A nanobody against a bacterial leucine-rich repeat protein

The binder covered the C-terminal end of a bacterial leucine-rich repeat domain-containing protein. This surface ran from a loop through a short helix and a second loop into a strand, mixing leucines with polar side chains and accessible backbone.

Target sequence: MERNEAYREAEQKIEAARRSGAKELDLSVRRGGYKTPKLTALPESLGQFTQLQSLNLTNNQLTTLPEWLGQLTQLQSLNLSTN

Starting nanobody (VHH) sequence: DVQLVESGGGLVQAGGSLRVSCAASGRTFGVVLSGWFRQAPGKEREFVAAIALTSDITYYADSVKGRFTISRDSAKNTVYLQMNSLKPEDTAVYYCAASETFELSRYSELGLYEYWGQGTQVTVSS

This is the structural model for those sequences.
């Protein structure tokens, strides 16, 4: 379980997007942000975002995907490039 | 650096069945979409089937629906294509493909797939 700065920022983005009714969530890390923390684990709160249709996880440091990710059955777009 | 290796091709009579396999190796973590394409002599490579690896949702070209089943081994990085009720028109080189990107509107597009195998020949005799 990794609760670094990126994890906490992702939790805030997830909460805000859920409350706004968003269907897209961008948790990617921009190129050139080498001092920007990267995700090593997905926040568990993401599993409750069942309306989500687009998830961008590009340029993070994920090495495993949680089983609950398959529960996001409305996903129409998922990007895991550069992990 | 994902490597895909197909196997299981061969000669089969019309009406018969054949299963082809695609073994993935290397940095497979981010692969979220796997599929099969085929190319008959003189024709363009065409979509056959795909599976979203996070949800196991499957997609098929109209020409193979009800006859072909794509699946994967839960314990391995292997994807299968079970081909039943084969017809001579199914004769082709079958290619395994994979992508680190899933897009519902693009799963049948060649350009979505970053990794490709060398292909396995399937020949259906009449």
């Amino acid at each position: 379980m990794e609760r670094n700065e990126a994890y906490r920022e992702a939790e805030q983005k997830i909460e805000a997007a859920r409350r706004s009714g968003a269907k897209e969530l961008d948790l990617s890390v921009r190129r050139g942000g080498y001092k920007t923390p990267k995700l090593t684990a997905l926040p568990e709160s993401l599993g409750q975002f069942t309306q989500l249709q687009s998830l961008n996880l590009t340029n993070n440091q994920l090495t495993t995907l949680p089983e609950w990710l398959g529960q996001l059955t409305q996903l129409q777009s998922l990007n895991l490039s550069t992990n | 650096d994902v490597q895909l290796v197909e196997s299981g091709g061969g000669l089969v009579q019309a009406g018969g069945s054949l299963r082809v396999s695609c073994a993935a190796s290397g940095r497979t973590f981010g692969v979220v979409l796997s599929g099969w394409f085929r190319q008959a002599p003189g024709k363009e490579r065409e979509f056959v089937a795909a599976i979203a690896l996070t949800s196991d949702i499957t997609y098929y070209a109209d020409s193979v629906k009800g006859r072909f089943t794509i699946s994967r081994d839960s314990a391995k990085n292997t994807v299968y294509l079970q081909m039943n009720s084969l017809k001579p028109e199914d004769t082709a080189v079958y290619y395994c493909a994979a992508s680190e990107t899933f897009e519902l509107s693009r799963y049948s597009e060649l350009g979505l797939y970053e990794y490709w195998g060398q292909g396995t020949q399937v020949t259906v005799s009449s």

All structures and outcomes here were computed, and none was measured. Numbering is sequential along each chain and follows no antibody scheme.

At the start, the binder's CDR1 placed F29 against target L62 to L65 and N83, and V32 against target L78 and L80, while R27 hydrogen-bonded to the backbone of target N83. CDR3 lay along the strand, with E100, F102 and L104 making backbone-to-backbone hydrogen bonds to target L80, L78 and Q76, respectively. Each variant changed the binder and was compared with the incumbent, the best design so far.

1. With G30->S in CDR1 and L104->G in CDR3, predicted affinity was about the same. Serine, like glycine, only grazed target L80. G104 gave up leucine's side-chain contact with target Q76 but kept the backbone hydrogen bond, suggesting that the leucine contributed little. The starting design remained the incumbent.

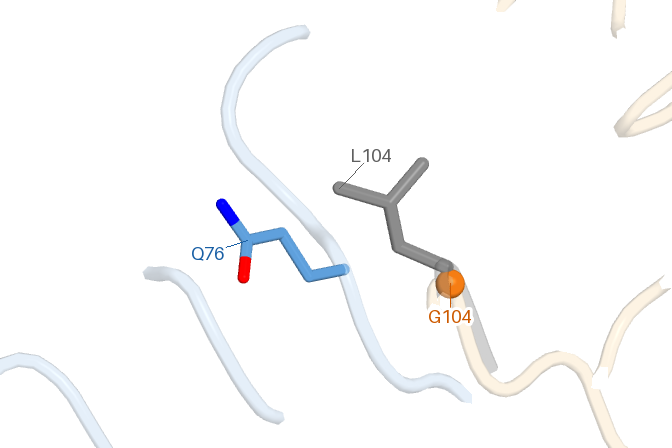
L104->G beside target Q76, with the old side chain gray, the new one orange and target residues blue. Only one of the repeated predictions is pictured each time, with dashes for its possible hydrogen bonds; the description keeps to bonds found in a majority of the models.

2. F29->R in CDR1 and S55->L in CDR2 were predicted to destabilize the complex greatly, and were discarded. F29 had rested on target L62 to L65 and N83, whereas S55 had only brushed target G70. A long, charged arginine may have suited that largely nonpolar contact poorly, but the variant could not be placed reliably, leaving the cause uncertain.

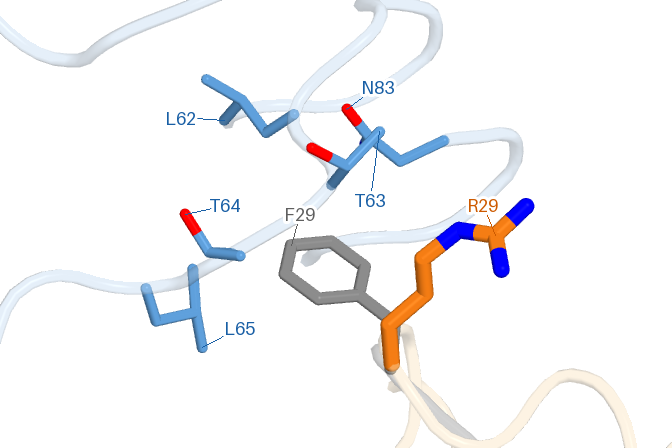
F29->R with target L62 to L65 and N83.

3. S55->N and the CDR3 change E103->D left computed binding roughly level. N55 stayed at the fringe of target G70. The shorter aspartate lost glutamate's hydrogen bond to target S77 and only skimmed Q76 and S77, so that bond appeared dispensable. The incumbent stayed.

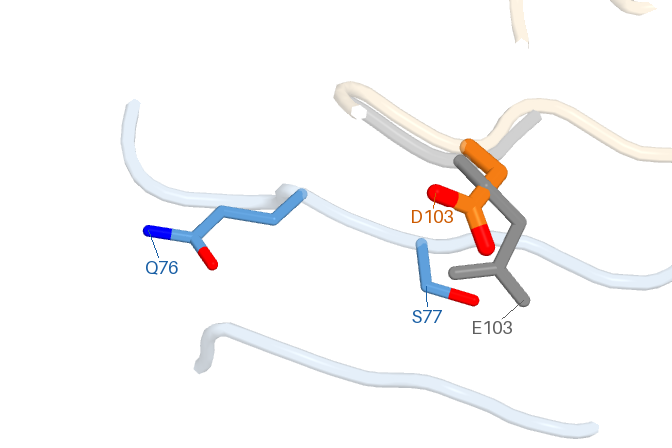
E103->D near target Q76 and S77.

4. The variant with G30->V and E103->Q scored about even with the incumbent and did not replace it. V30 hardly reached target L80. Glutamine kept glutamate's length without its charge and also lost the hydrogen bond to target S77, again at no evident cost.

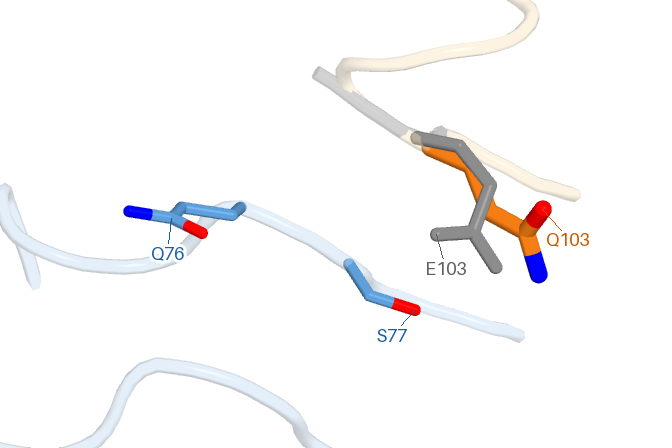
E103->Q near target Q76 and S77.

5. Predicted affinity was far lower with F29->W and V32->T, both in CDR1, and neither was kept. Tryptophan enlarged the ring facing the target's L62 to L65 loop, while threonine put a hydroxyl where valine had met target L78 and L80. Crowding or a buried polar group could have been responsible, but no dependable binding arrangement emerged.

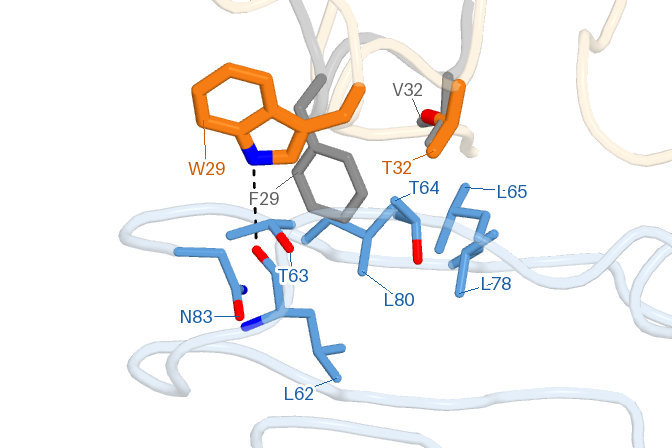
F29->W and V32->T with target L62 to L65, L78, L80 and N83.

6. R27->T in CDR1 and L104->Y were expected to reduce affinity, so the incumbent stood. Threonine lacked the reach of the arginine that had bonded to the backbone of target N83, and tyrosine added bulk beside target Q76. The modelled placement was too uncertain to show which mattered.

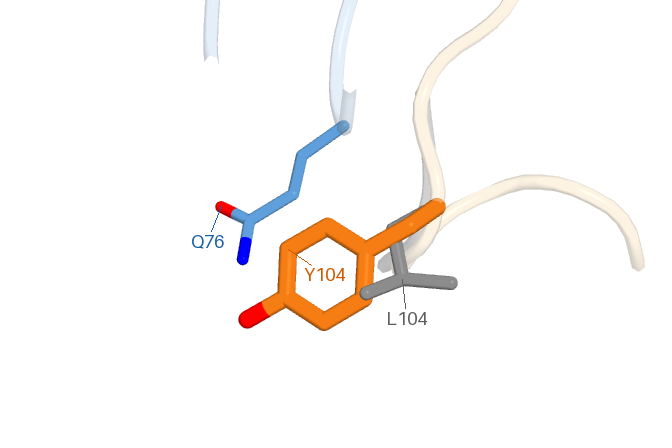
L104->Y beside target Q76.

7. Computed binding went down with V32->S and the CDR3 change F102->L, and both were dropped. Serine offered less nonpolar surface to target L78 and L80, and leucine replaced the ring that had leaned on target Q76. The new contacts could not be established with confidence.

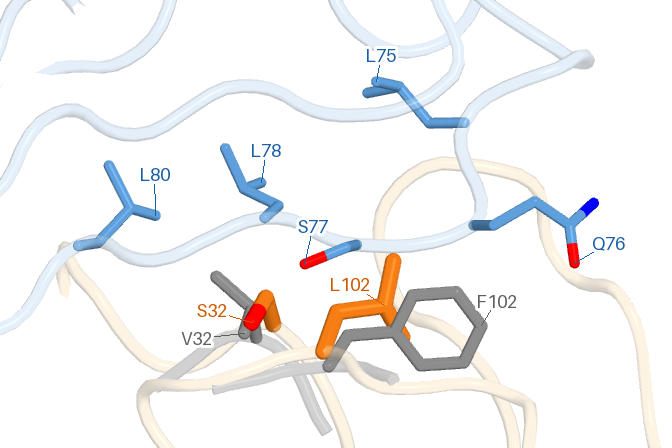
F102->L and V32->S with target L75 to L78 and L80.

8. F29->T and the CDR3 change T101->I were predicted to stabilize the complex. T29 traded phenylalanine's broad contact for a compact fit against target T63 and T64, with a hydrogen bond to the T63 backbone. I101 settled against target N79, which threonine had only grazed. Either the new bond or the closer packing could explain the gain. This variant became the incumbent.

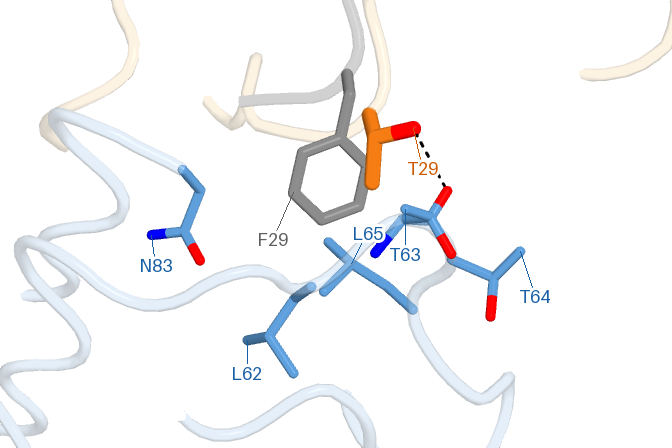
F29->T with target L62 to L65 and N83.

9. T29->N with L104->N scored below the incumbent and was set aside. N29 bonded to the backbone of target L62 instead of T63, still touching T63 but losing T64. N104 preserved leucine's contacts with target Q76, and binder E103 moved against target S77. The looser fit at 29 was a plausible cause, though it was not isolated.

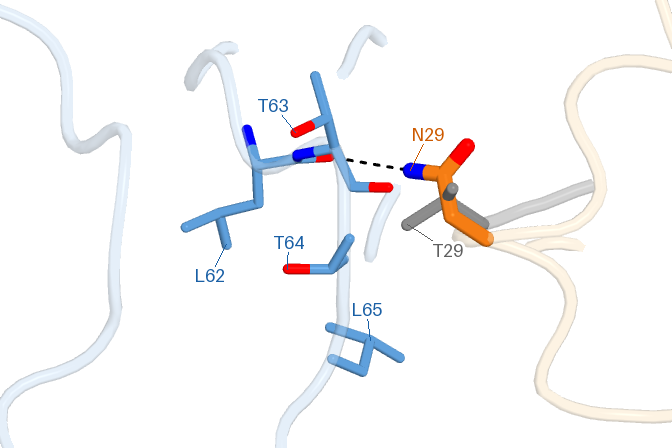
T29->N with target L62 to L65.

10. Predicted affinity was higher with T54->Y and S55->Q in CDR2, and both were carried forward. Where threonine had scarcely met the target, Y54 laid its ring against target L65 and L69, a natural pairing of nonpolar surfaces. Serine had made no lasting contact, but the longer Q55 hydrogen-bonded to the backbone of target L69. Binder T29 also gained contact with target L65.

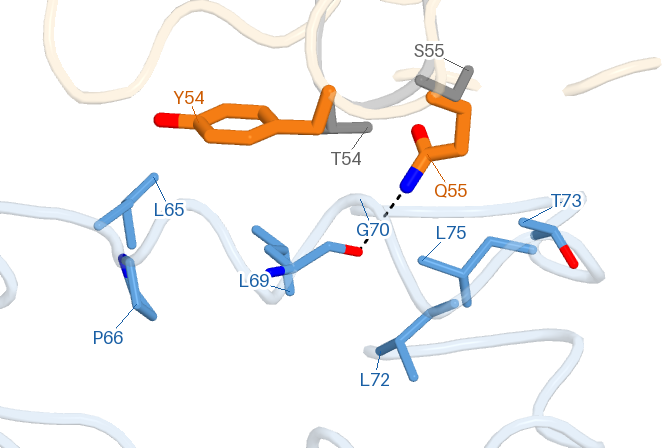
T54->Y and S55->Q with target L65, L69, G70 and neighboring residues.

11. R27->P and Y54->N sent computed binding down, and the incumbent was retained. Proline lost arginine's bond to the backbone of target N83. The small, polar N54 merely skimmed the leucines that tyrosine had covered, and binder T29 lost touch with target L65. Both changes removed contacts, so both may have contributed.

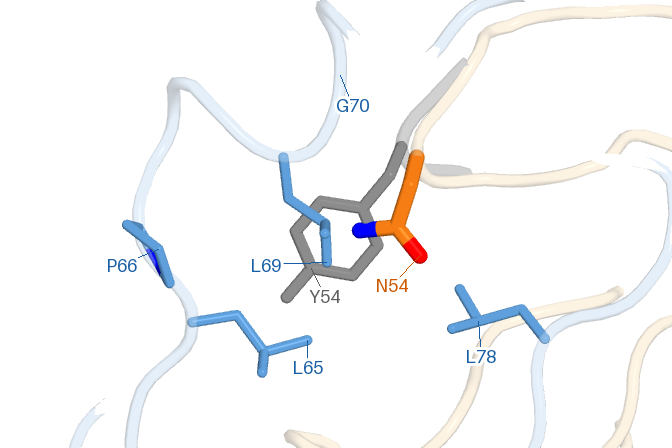
Y54->N with target L65, P66, L69, G70 and L78.

12. T29->P and Y54->W were expected to leave affinity about unchanged. Proline lost threonine's hydrogen bond and rested only on target T63. W54 left target L65 but covered L69, L75 and L78, while binder Q55 shifted its backbone partner from target L69 to G70. The larger ring may have offset the losses at 29. Neither change was adopted.

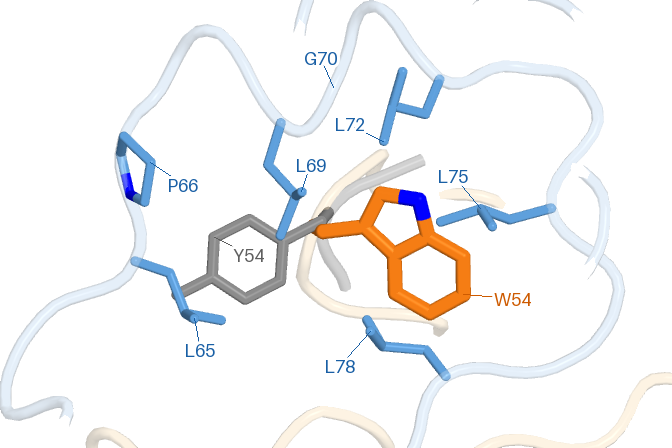
Y54->W with target L65, L69, L75, L78 and neighboring residues.

13. The variant carrying Q55->S and F102->M scored far below the incumbent and was rejected. Serine lost the bond to the backbone of target L69. M102 kept phenylalanine's contacts with target Q76 and L78, and binder Y54 even gained contact with L78. The missing Q55 bond was the clearest suspect, although the contacts hardly explained so large a drop.

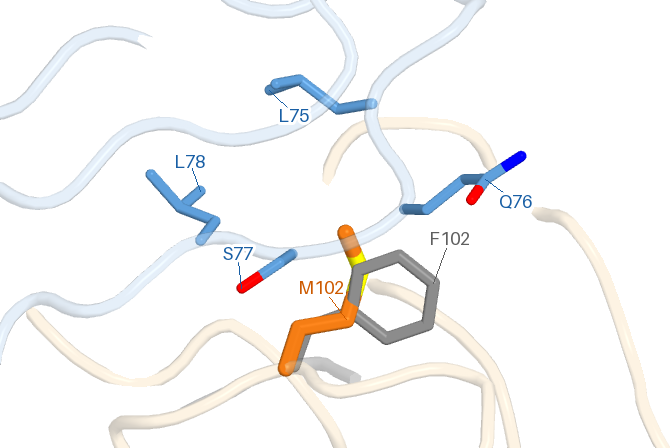
F102->M with target L75 to L78.

14. V32->W and L104->I were predicted to destabilize the complex severely. Tryptophan may have overfilled the space valine had occupied against target L78 and L80, while isoleucine brought branching close to the backbone that had bonded to target Q76. Without a trustworthy model of the complex, these remained guesses. The incumbent was unchanged.

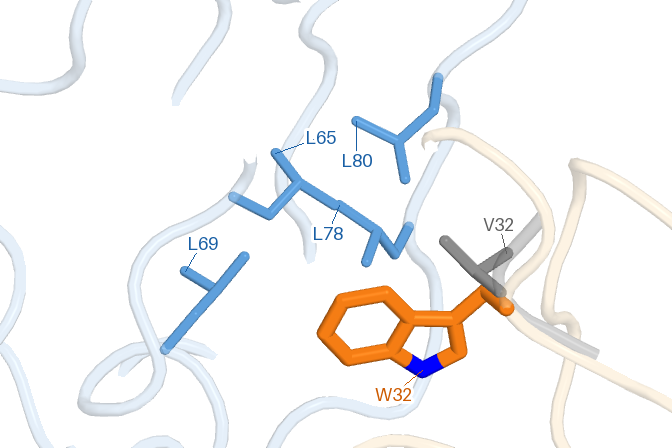
V32->W with target L65, L69, L78 and L80.

15. With V32->I and Y54->G, computed binding went down sharply, and neither change survived. I32 still met target L78 and L80, but G54 lost tyrosine's hold on target L65 and L69. Binder T29 also lost its contact with L65, and binder Q55 its bond to L69. This suggested that the ring supported neighboring contacts as well as making its own.

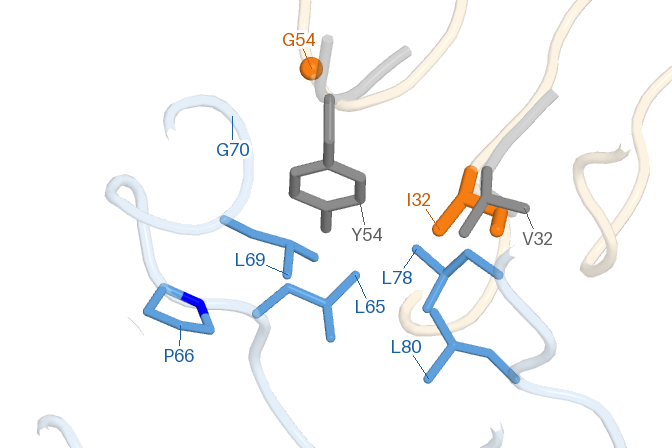
V32->I and Y54->G with target L65, L69, L78, L80 and neighboring residues.

16. Predicted affinity was lower for E100->K and I101->T in CDR3, so the incumbent held. K100 kept the backbone bond to target L80 but lost glutamate's contact with S81. T101 still touched target N79 and added hydrogen bonds to N79 and S81. These apparently did not compensate, as binder V32 also slipped from target L80 and binder Q55 lost its bond to target L69.

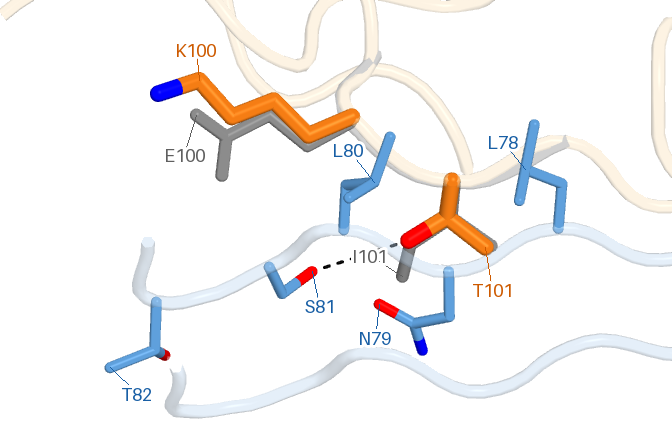
E100->K and I101->T with target L78 to T82.

17. I101->L and F102->Q were expected to enhance affinity. Leucine maintained the contact with target N79. Q102 gave up the ring's contact with target Q76, kept the backbone bond to L78, nestled against that leucine and hydrogen-bonded to the L75 backbone. Its amide seemed well suited to this exposed main chain. Elsewhere, binder Q55 gained a bond to the backbone of target L72, and binder framework residue K76 formed a salt bridge with target E67. This variant became the incumbent.

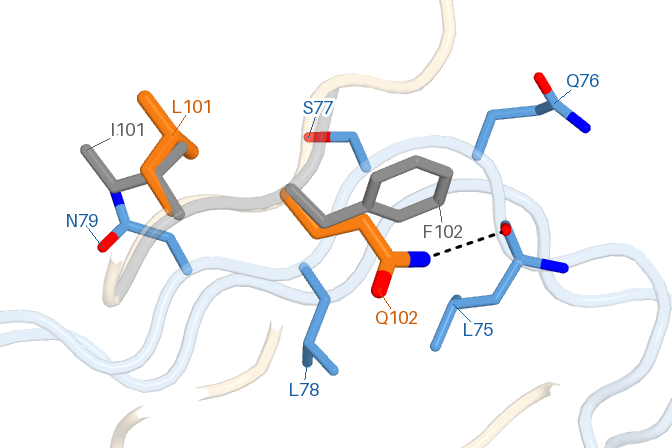
F102->Q and I101->L with target L75 to N79.

18. T29->F and Q102->F scored far below the incumbent and were not kept. Both phenylalanines regained their original contacts, but the hydrogen bonds to the backbones of target T63 and L75 disappeared. So did binder Q55's bond to target L69, the salt bridge to target E67 and binder E103's packing against target S77. At one or both positions, a polar side chain that could reach backbone seemed preferable to a ring.

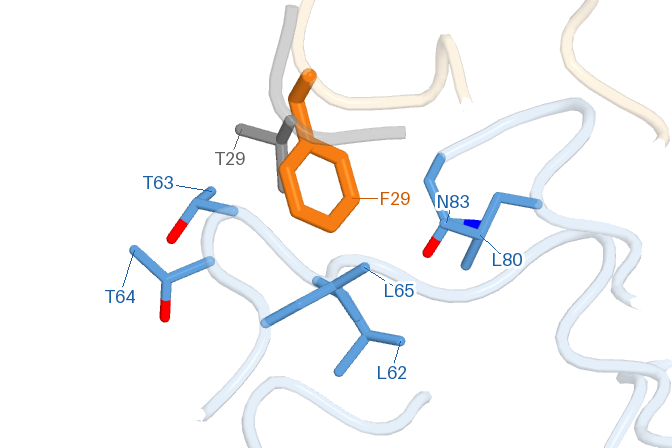
T29->F with target L62 to L65, L80 and N83.

Variant 17 was the best design overall, with predicted affinity far higher than the start and a moderately confident modelled interface. Its net changes were F29->T, T54->Y, S55->Q, T101->L and F102->Q.

Final sequence: DVQLVESGGGLVQAGGSLRVSCAASGRTTGVVLSGWFRQAPGKEREFVAAIALYQDITYYADSVKGRFTISRDSAKNTVYLQMNSLKPEDTAVYYCAASELQELSRYSELGLYEYWGQGTQVTVSS

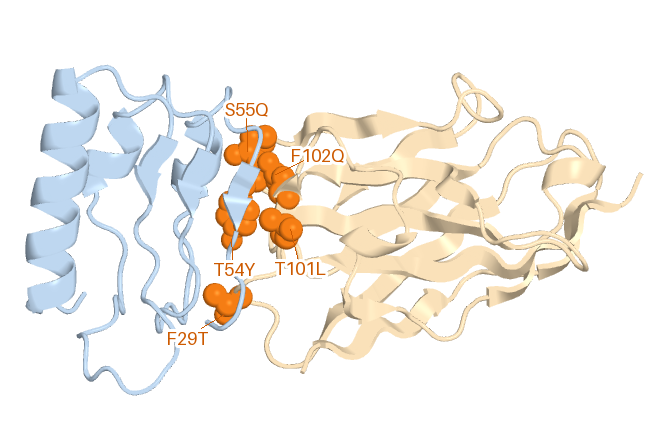
The whole final complex, with the target pale blue, the binder pale orange and side chains that differ from the start as orange spheres.

For this target, the predictions favored a CDR3 paired with the strand through the backbones of binder residues 100, 102 and 104, with leucine or isoleucine at 101 against target N79. They favored an aromatic ring at binder position 54 over the leucines around target L69, and valine at 32 against target L78 and L80. Around these nonpolar contacts, they favored polar side chains able to reach the target's backbone: binder T29 to T63, Q55 to L69 and L72, and Q102 to L75. Binder positions 30 and 103 appeared tolerant.

Because changes came in pairs, these individual preferences were inferences. The predictions argued against bulky residues at binder position 29, small ones at 54, polar or oversized ones at 32, and giving up the glutamines at 55 and 102.